# Eighty-odd residues held still, a few changed: a minibinder against an HxlR-family regulator

The target is a transcriptional regulator of the HxlR family: MNDCSEKCGGRYSYGLAATLSIIAGKWKPLILYFLLDGPKRYGELKRNVHGVSAKVLIQQLKELEADRVLARTDYKEVPPRVDYALTPLGRSLADKIVPLCTWGTENMAEMVNTLAERDRSL

The starting design is a 90-residue minibinder with four helices: SEEYRRDEAFISQYFTGEDLSAFINEVFNAVIGLDDGDVDEEEDRELIARLFSRIATRYVNAKPGLSAAVKRRSRRILIKYYAAYFLGDQ

Predicted structure:
């Protein structure tokens, strides 16, 4: 089948849909972002991704590995050493997440006001 | 460090790197299977600790030829190092 996004002028982006299928949710972009500065052990990710449960984090990591954007290396040691690292594909994707972080930081004051208004409606 | 070297030497007598990899993978899979209610950090840690204790017991008991004393020490070592790893203390 033809790739409709290229031939249809781009309004529906199959590329964006594919990207969202990989990074949808609040945890996966954060995981990819934290891996930009090098491999991390499970515990380092657990500490950096605030609020995630052990179950959810492990599930997210397995899904990202299945999508080939990160790799898990088991060094088979005592004590255990299992690292997660971006693949080349994963790094190219994580690099595109950095501008989203910049946008969020630049617009944080407006977002805080919006959240405060939501909390008062309780 | 001296305690670490003693523990590593002990566990290496009875378990290969492949054995220990299988253990950690079994724990990863079991954590995915937990009931996923909204849990706070303290409750999450308690669930993980109980899970590690159960799986370490089963894993060690499945290994043939170990004495009761070797099983107890092996289980303690597995729990000590692997629970800390998953709880983020390492």
């Amino acid at each position: 089948m033809n790739d409709c996004s290229e031939k249809c002028g781009g309004r529906y982006s199959y590329g964006l849909a594919a990207t969202l299928s990989i990074i949808a949710g609040k945890w996966k972009p954060l995981i990819l972002y934290f891996l930009l500065d090098g491999p991390k052990r499970y515990g380092e990710l657990k500490r950096n991704v605030h609020g995630v449960s052990a179950k959810v984090l492990i599930q997210q990591l397995k899904e990202l590995e299945a999508d080939r954007v990160l790799a898990r290396t088991d060094y088979k040691e005592v004590p255990p050493r299992v690292d997660y690292a971006l693949t080349p594909l994963g790094r190219s994707l994580a690099d595109k997440i950095v501008p989203l972080c910049t946008w969020g930081t630049e617009n944080m004051a407006e977002m805080v006001n919006t959240l405060a208004e939501r909390d008062r409606s309780l | 460090s001296e305690e670490y070297r003693r523990d590593e030497a002990f566990i290496s007598q009875y378990f290969t790197g492949e054995d220990l990899s299988a253990f950690i993978n079994e724990v990863f899979n079991a954590v995915i299977g937990l009931d996923d209610g909204d849990v706070d950090e303290e409750e999450d840690r308690e669930l993980i600790a109980r899970l590690f204790s159960r799986i370490a017991t089963r894993y060690v008991n499945a290994k043939p030829g170990l004495s009761a004393a070797v099983k107890r020490r092996s289980r303690r070592i597995l729990i000590k190092y692997y629970a800390a790893y998953f709880l983020g203390d390492q």

The target's site has a helical part, where Tyr42, Ala54 and Ile58 lie among the positively charged Lys46, Arg47, Lys55 and Lys62. It also takes in two strands and the loop between them, which offers the nonpolar Val78, Pro79 and Pro80.

Every structure and binding effect here is computed, not measured. Each step modifies the running best, and only improvements are carried forward.

## Step 1: F28M, V31Y and Y85T

Do F28M, V31Y and Y85T improve complementarity with the target? No, predicted binding worsens. Beforehand, the binder's Phe28 and Val31 rest against target Ile58, and its Tyr85 lies against target Tyr42, Pro80 and Val82. The variant cannot be placed reliably, so crowding at position 31 and the loss of aromatic rings are only possible causes.

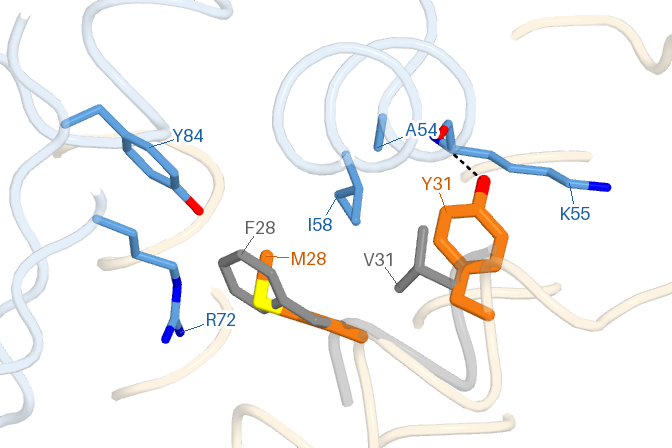
V31Y and F28M near target Ala54, Lys55 and Ile58, with old side chains gray, new ones orange and target residues blue. Each close-up shows one of several predicted models, with close polar atoms joined by dashes; some don't hold up in repeat predictions, and the text doesn't count them.

## Step 2: Y4Q

If the binder carried Y4Q, would its binding get stronger? Yes, it is predicted to, and this becomes the running best. In helix 1, Tyr4 hydrogen-bonds to the backbone of target Val78 and touches target Pro79. Glutamine makes no lasting contact, while binder Glu8 now meets that proline. Other packing is lost, so the contacts do not readily explain the gain.

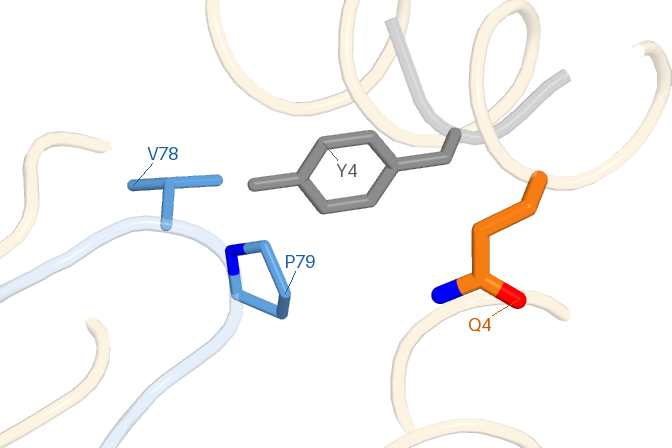
Y4Q beside target Val78 and Pro79.

## Step 3: S12K, D44E and F86Y

What is the effect of S12K, D44E and F86Y? Unfavourable: modelled binding suffers. Binder Lys12 gains a hydrogen bond to the backbone of target Lys76. However, position 44 in helix 3 trades its salt bridge with target Lys46 for a bond to the backbone of target Lys55, and position 86 loses target Ile58. Either loss could contribute.

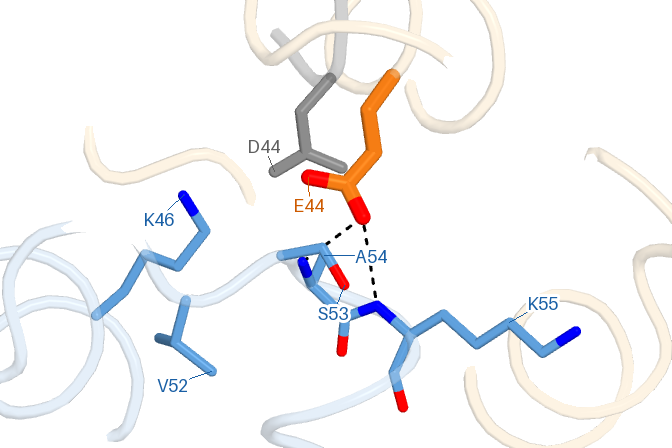
D44E with target Lys46, Ser53, Ala54 and Lys55.

## Step 4: I32M

If I32M were made, would binding suffer? No, it is expected to hold steady, and the change is not kept. Both side chains reach from helix 2 to target Ile58, with methionine touching target Gln59 in place of Lys62. One nonpolar chain seems able to stand in for the other.

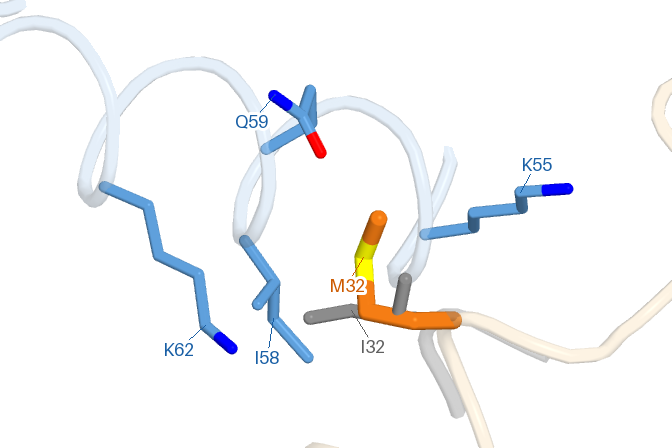
I32M among target Lys55, Ile58, Gln59 and Lys62.

## Step 5: F86R

Is the F86R variant expected to keep, gain or lose binding? It is predicted to keep it. Phe86, in binder helix 4, leans on target Tyr42 and Ile58, whereas arginine only grazes target Tyr42 and Gly43. The ring appears dispensable, though the running best retains it.

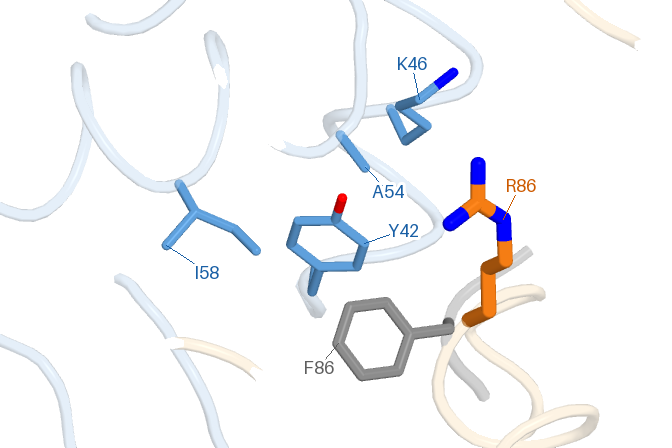
F86R near target Tyr42, Lys46 and Ile58.

## Step 6: F28W, L34F and F86D

Do F28W, L34F and F86D improve the fit? No, computed binding is about the same. Binder Trp28 keeps target Tyr42 and Ile58 and exchanges target Arg72 for Tyr84. Loop position 34 bonds to target Lys55 through its own backbone, as before. Binder Asp86 gives up the ring's packing but makes a backbone hydrogen bond with target Gly43.

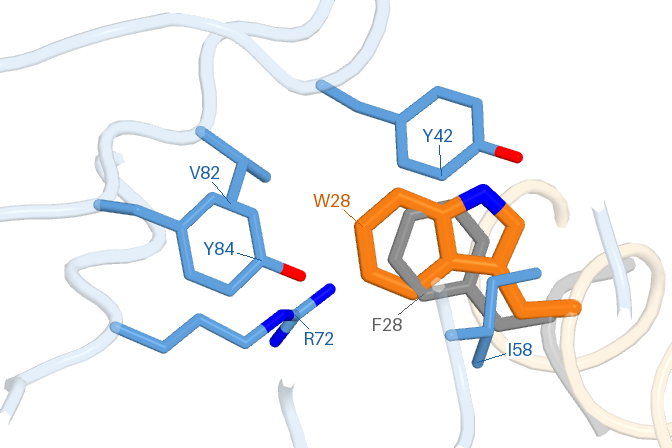
F28W with target Tyr42, Ile58, Arg72 and Tyr84.

## Step 7: E8R, F86M and L87S

Would E8R, F86M and L87S strengthen binding? Yes, in the prediction, and all three join the running best. Position 8 moves from target Pro79 to Val78, where arginine, a good hydrogen-bond donor, bonds to the backbone. Binder Met86 retains target Tyr42. Binder Ser87 bonds through its backbone to target Arg47, where leucine had no lasting contact. The contributions cannot be separated here.

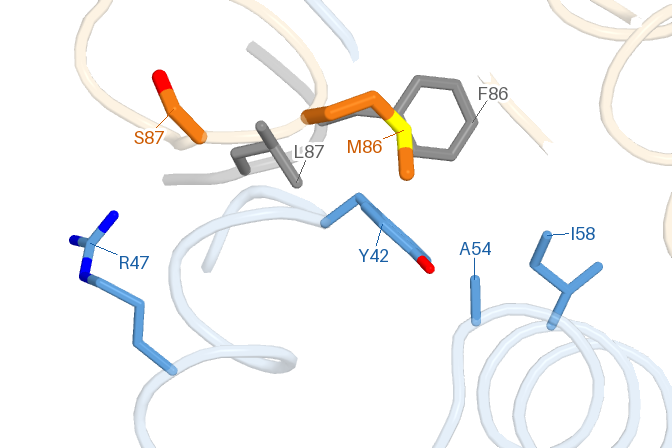
F86M and L87S near target Tyr42, Arg47 and Ile58.

## Step 8: I32D

How does I32D affect binding? Unfavourably: predicted binding drops. Binder Ile32 lies against target Ile58, Gln59 and Lys62. Aspartate forms a hydrogen bond with the glutamine and a salt bridge with the lysine, but leaves the isoleucine. Nonpolar packing is apparently worth more here, perhaps because a charged group pays to shed water.

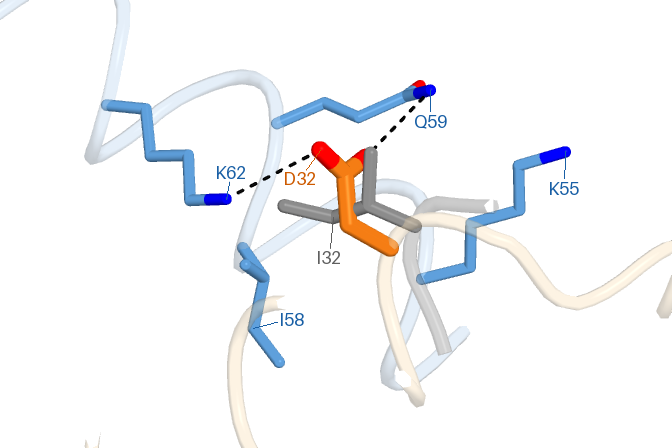
I32D beside target Ile58, Gln59 and Lys62.

## Step 9: S87G

Should the S87G variant keep, gain or lose binding? It is predicted to lose some. At the end of helix 4, the backbone hydrogen bond from binder Ser87 to target Arg47 disappears. Glycine has the same backbone atoms, so its flexibility may be letting them slip out of position.

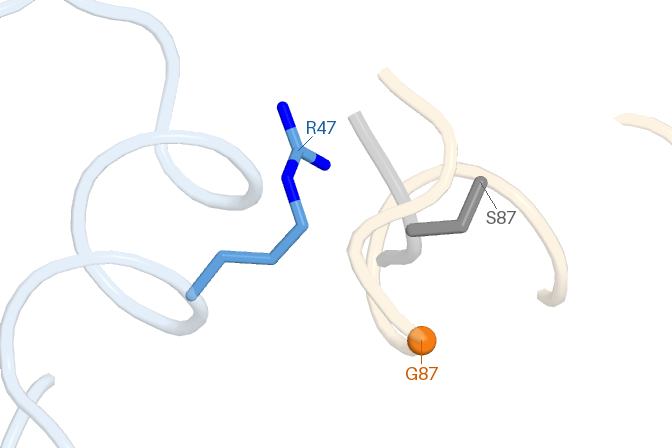
S87G next to target Arg47.

## Step 10: E18Y, N29W and D44Y

If E18Y, N29W and D44Y were made, would binding suffer? Yes, predicted binding suffers badly. In the running best, Glu18 touches target Lys76, Asn29 skims target Lys62, and Asp44 sits against target Ser53 and Ala54, bonding to the latter's backbone. Bulky rings may not fit, but the variant has no trustworthy placement to confirm that.

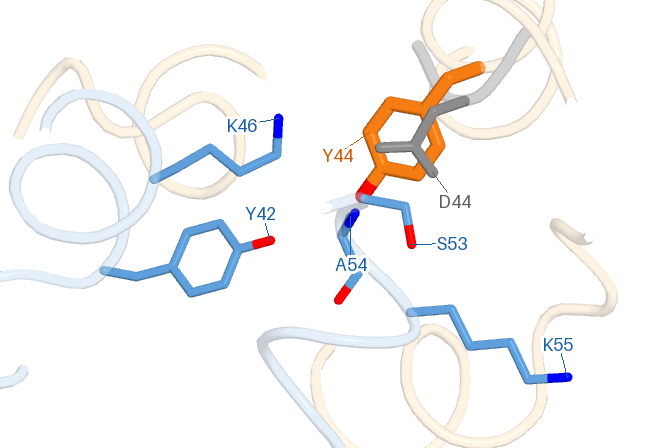
D44Y laid onto the earlier design's pose, with target Lys46, Ser53, Ala54 and Lys55.

## Step 11: L20Y, D44I and G88L

Do L20Y, D44I and G88L improve complementarity? No, modelled binding is far worse. Binder Tyr20 spreads over target Lys76, Glu77 and Val78 but leaves target Pro80. Neither Ile44 nor Leu88 of the binder holds a contact. Isoleucine cannot replace aspartate's hydrogen bond to target Ala54, which is plausibly part of the loss.

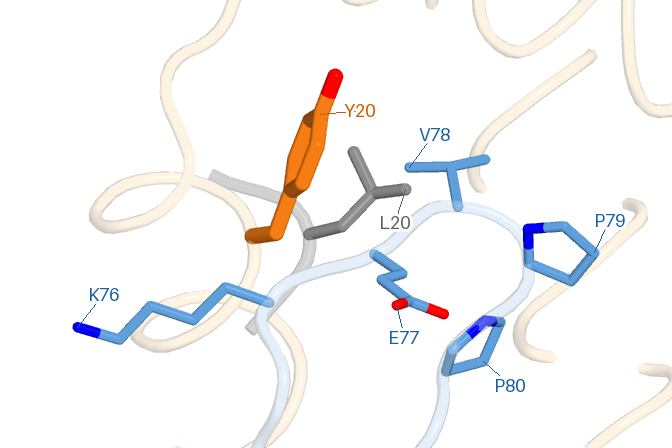
L20Y along the target loop from Lys76 to Pro80.

## Step 12: R8F, E18Y and S87Y

With R8F, E18Y and S87Y, would binding get stronger? No, it is predicted to weaken instead. Binder Phe8 covers target Val78 and Pro79, and binder Tyr18 still meets target Lys76. Yet the hydrogen bonds from position 8 to target Val78 and from position 87 to target Arg47 vanish, and the added rings seem not to compensate.

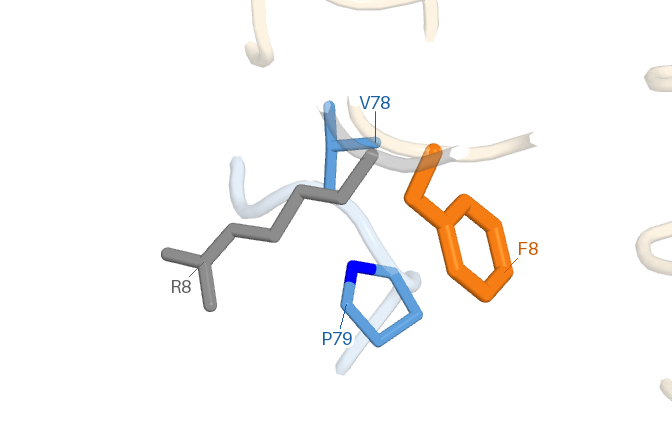
R8F beside target Val78 and Pro79.

## Step 13: G88S

What does G88S do to binding? The computed effect is unfavourable. Gly88, just past binder helix 4, only brushes target Gly43, Glu44 and Arg47, and serine brushes just the arginine. Such faint contacts explain little. Glycine may permit a backbone shape that other residues resist.

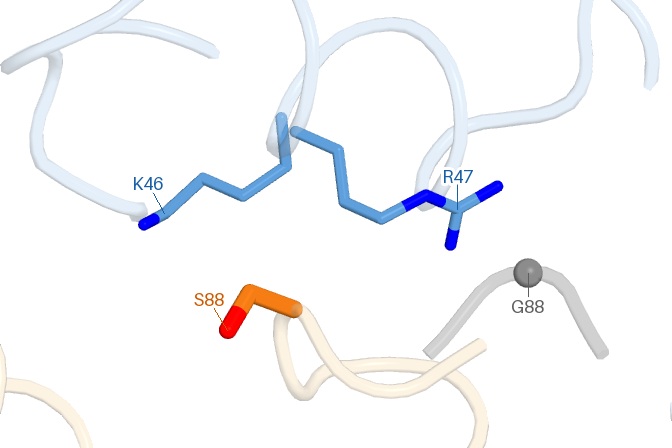
G88S near target Lys46 and Arg47, with the old binder laid onto the new pose.

## Step 14: F28N, I32M and D44E

Would binding suffer under F28N, I32M and D44E? No, predicted binding improves greatly, giving a new running best. Binder Asn28 keeps target Ile58 but loses target Tyr42, binder Met32 keeps isoleucine's partners, and binder Glu44 touches only target Ser53. These contacts do not explain so large a gain. I32M was neutral alone and D44E belonged to a losing set, but both were tried on an earlier design, so F28N cannot simply take the credit.

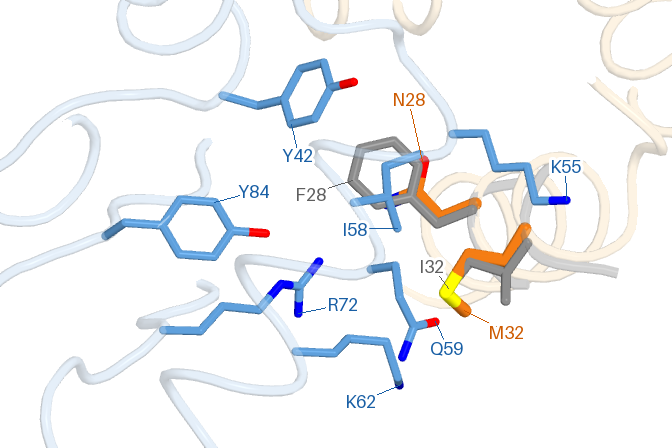
I32M and F28N with target Tyr42, Ile58, Gln59 and Lys62.

## Step 15: F52A

Is F52A expected to keep, gain or lose binding? It is predicted to gain, and is carried forward. Neither residue at this helix 3 position holds a target contact. Elsewhere, binder Glu18 gains a salt bridge with target Lys76 and binder Ile11 meets target Val78, while binder Leu20 withdraws from that loop. The effect looks indirect, perhaps through a resettling of the helices.

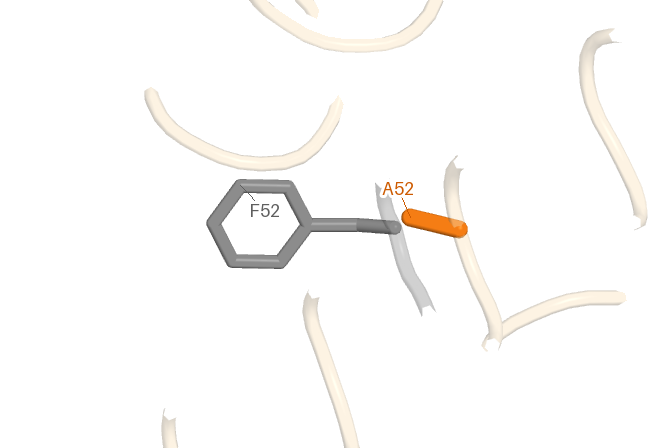
F52A, with no target residue close enough to be drawn.

## Step 16: N28Y, Y85V and Q90D

Do N28Y, Y85V and Q90D make a better-matched interface? No, predicted binding worsens. Binder Tyr28 reaches target Tyr42, and the binder's terminal Asp90 forms a salt bridge with target Arg41. But valine at 85 loses tyrosine's close fit with target Tyr42, Pro80 and Val82 and its hydrogen bond to target Tyr84, which may outweigh those additions.

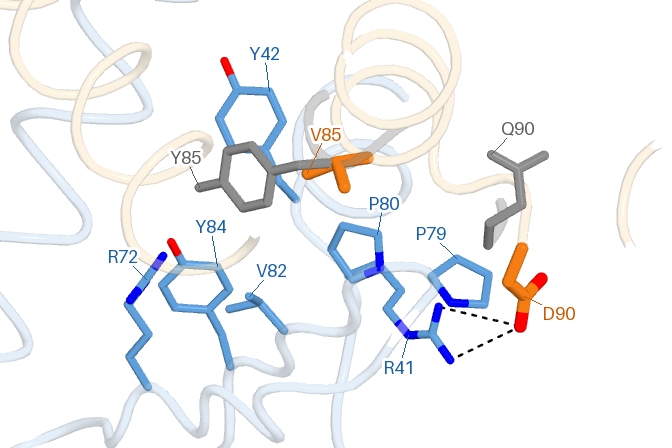
Y85V and Q90D with target Arg41, Tyr42, Pro80, Val82 and Tyr84.

## Step 17: E18R, L20K and E44L

If the binder carried E18R, L20K and E44L, would it bind more tightly? No, it is expected to bind more weakly. Binder Lys20 touches target Val78, but binder Arg18 forfeits the salt bridge with target Lys76, and binder Leu44 loses the hydrogen bonds to the backbone of target Ala54 and Lys55. Each change also makes the binder more positive, probably a poor match for this site.

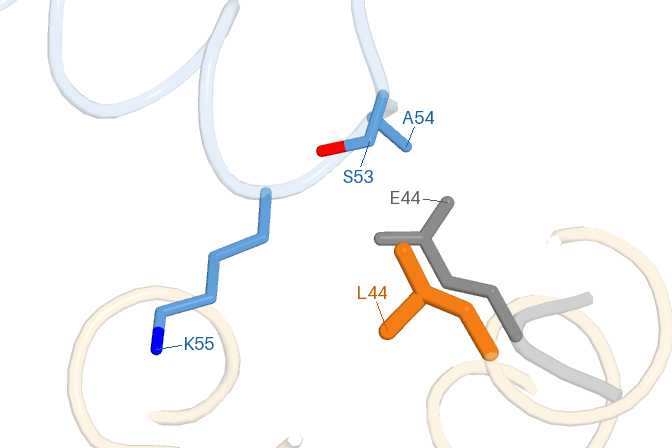
E44L beside target Ser53, Ala54 and Lys55.

## Step 18: N28D, M32I and M86K

What is the effect of N28D, M32I and M86K? Neutral: modelled binding is essentially unaltered, so the running best stands. Binder Asp28 and Ile32 both still meet target Ile58. Binder Lys86 keeps target Tyr42 and adds a backbone hydrogen bond with target Gly43. Gains and losses along the target's loop may roughly cancel.

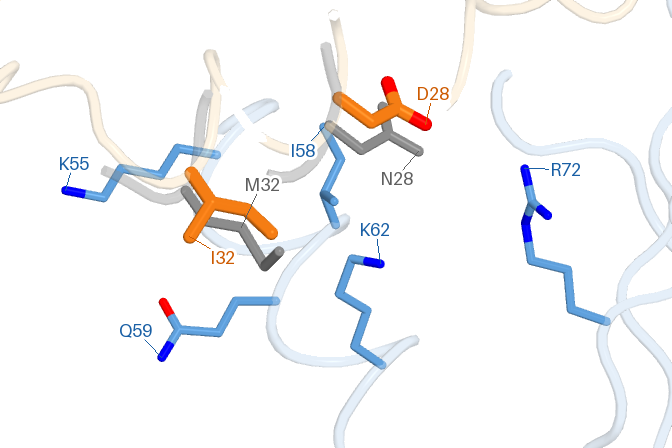
M32I and N28D among target Lys55, Ile58, Lys62 and Arg72.

## The best design

The overall best comes from step 15: SEEQRRDRAFISQYFTGEDLSAFINEVNNAVMGLDDGDVDEEEERELIARLASRIATRYVNAKPGLSAAVKRRSRRILIKYYAAYMSGDQ

It carries Y4Q, E8R, F28N, I32M, D44E, F52A, F86M and L87S. It is predicted to bind far better than the start, with a confidently modelled interface.

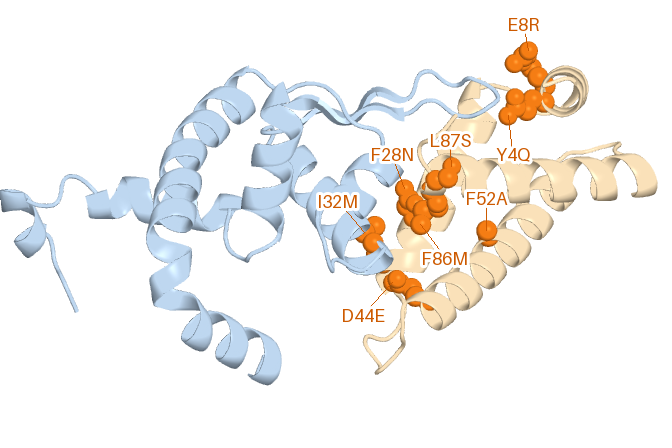
The whole final complex, with the target pale blue, the binder pale orange and side chains that differ from the start as orange spheres.

## What this target wants from a binder

On the target's helices, the predictions favor a nonpolar isoleucine or methionine at binder position 32, against target Ile58. Aspartate there does worse despite its salt bridge. Position 28 needs no ring, and position 86 accepts varied chemistry. Position 44 seems to suit an acidic side chain that can bond to the backbone around target Ala54. Every set placing a hydrophobic residue there fares worse, though none isolates it.

Along the target's loop and strands, the favored design uses its Arg8, Ile11 and Tyr81 around target Val78, and its Tyr85 to span target Tyr42, Pro80 and Val82. Its acidic residues answer the site's positive charge: Glu18, Asp36, Glu41 and Asp89 pair with target Lys76, Lys55, Lys46 and Arg47, respectively.

The predictions also favor binder Ser87, whose backbone holds target Arg47, and binder Gln4, Ala52 and Gly88, which matter despite little or no direct contact. They argue against glycine at 87 or a side chain at 88 and, on the weaker evidence of combined changes, against shrinking binder Tyr85 or putting positive charge opposite target Lys76.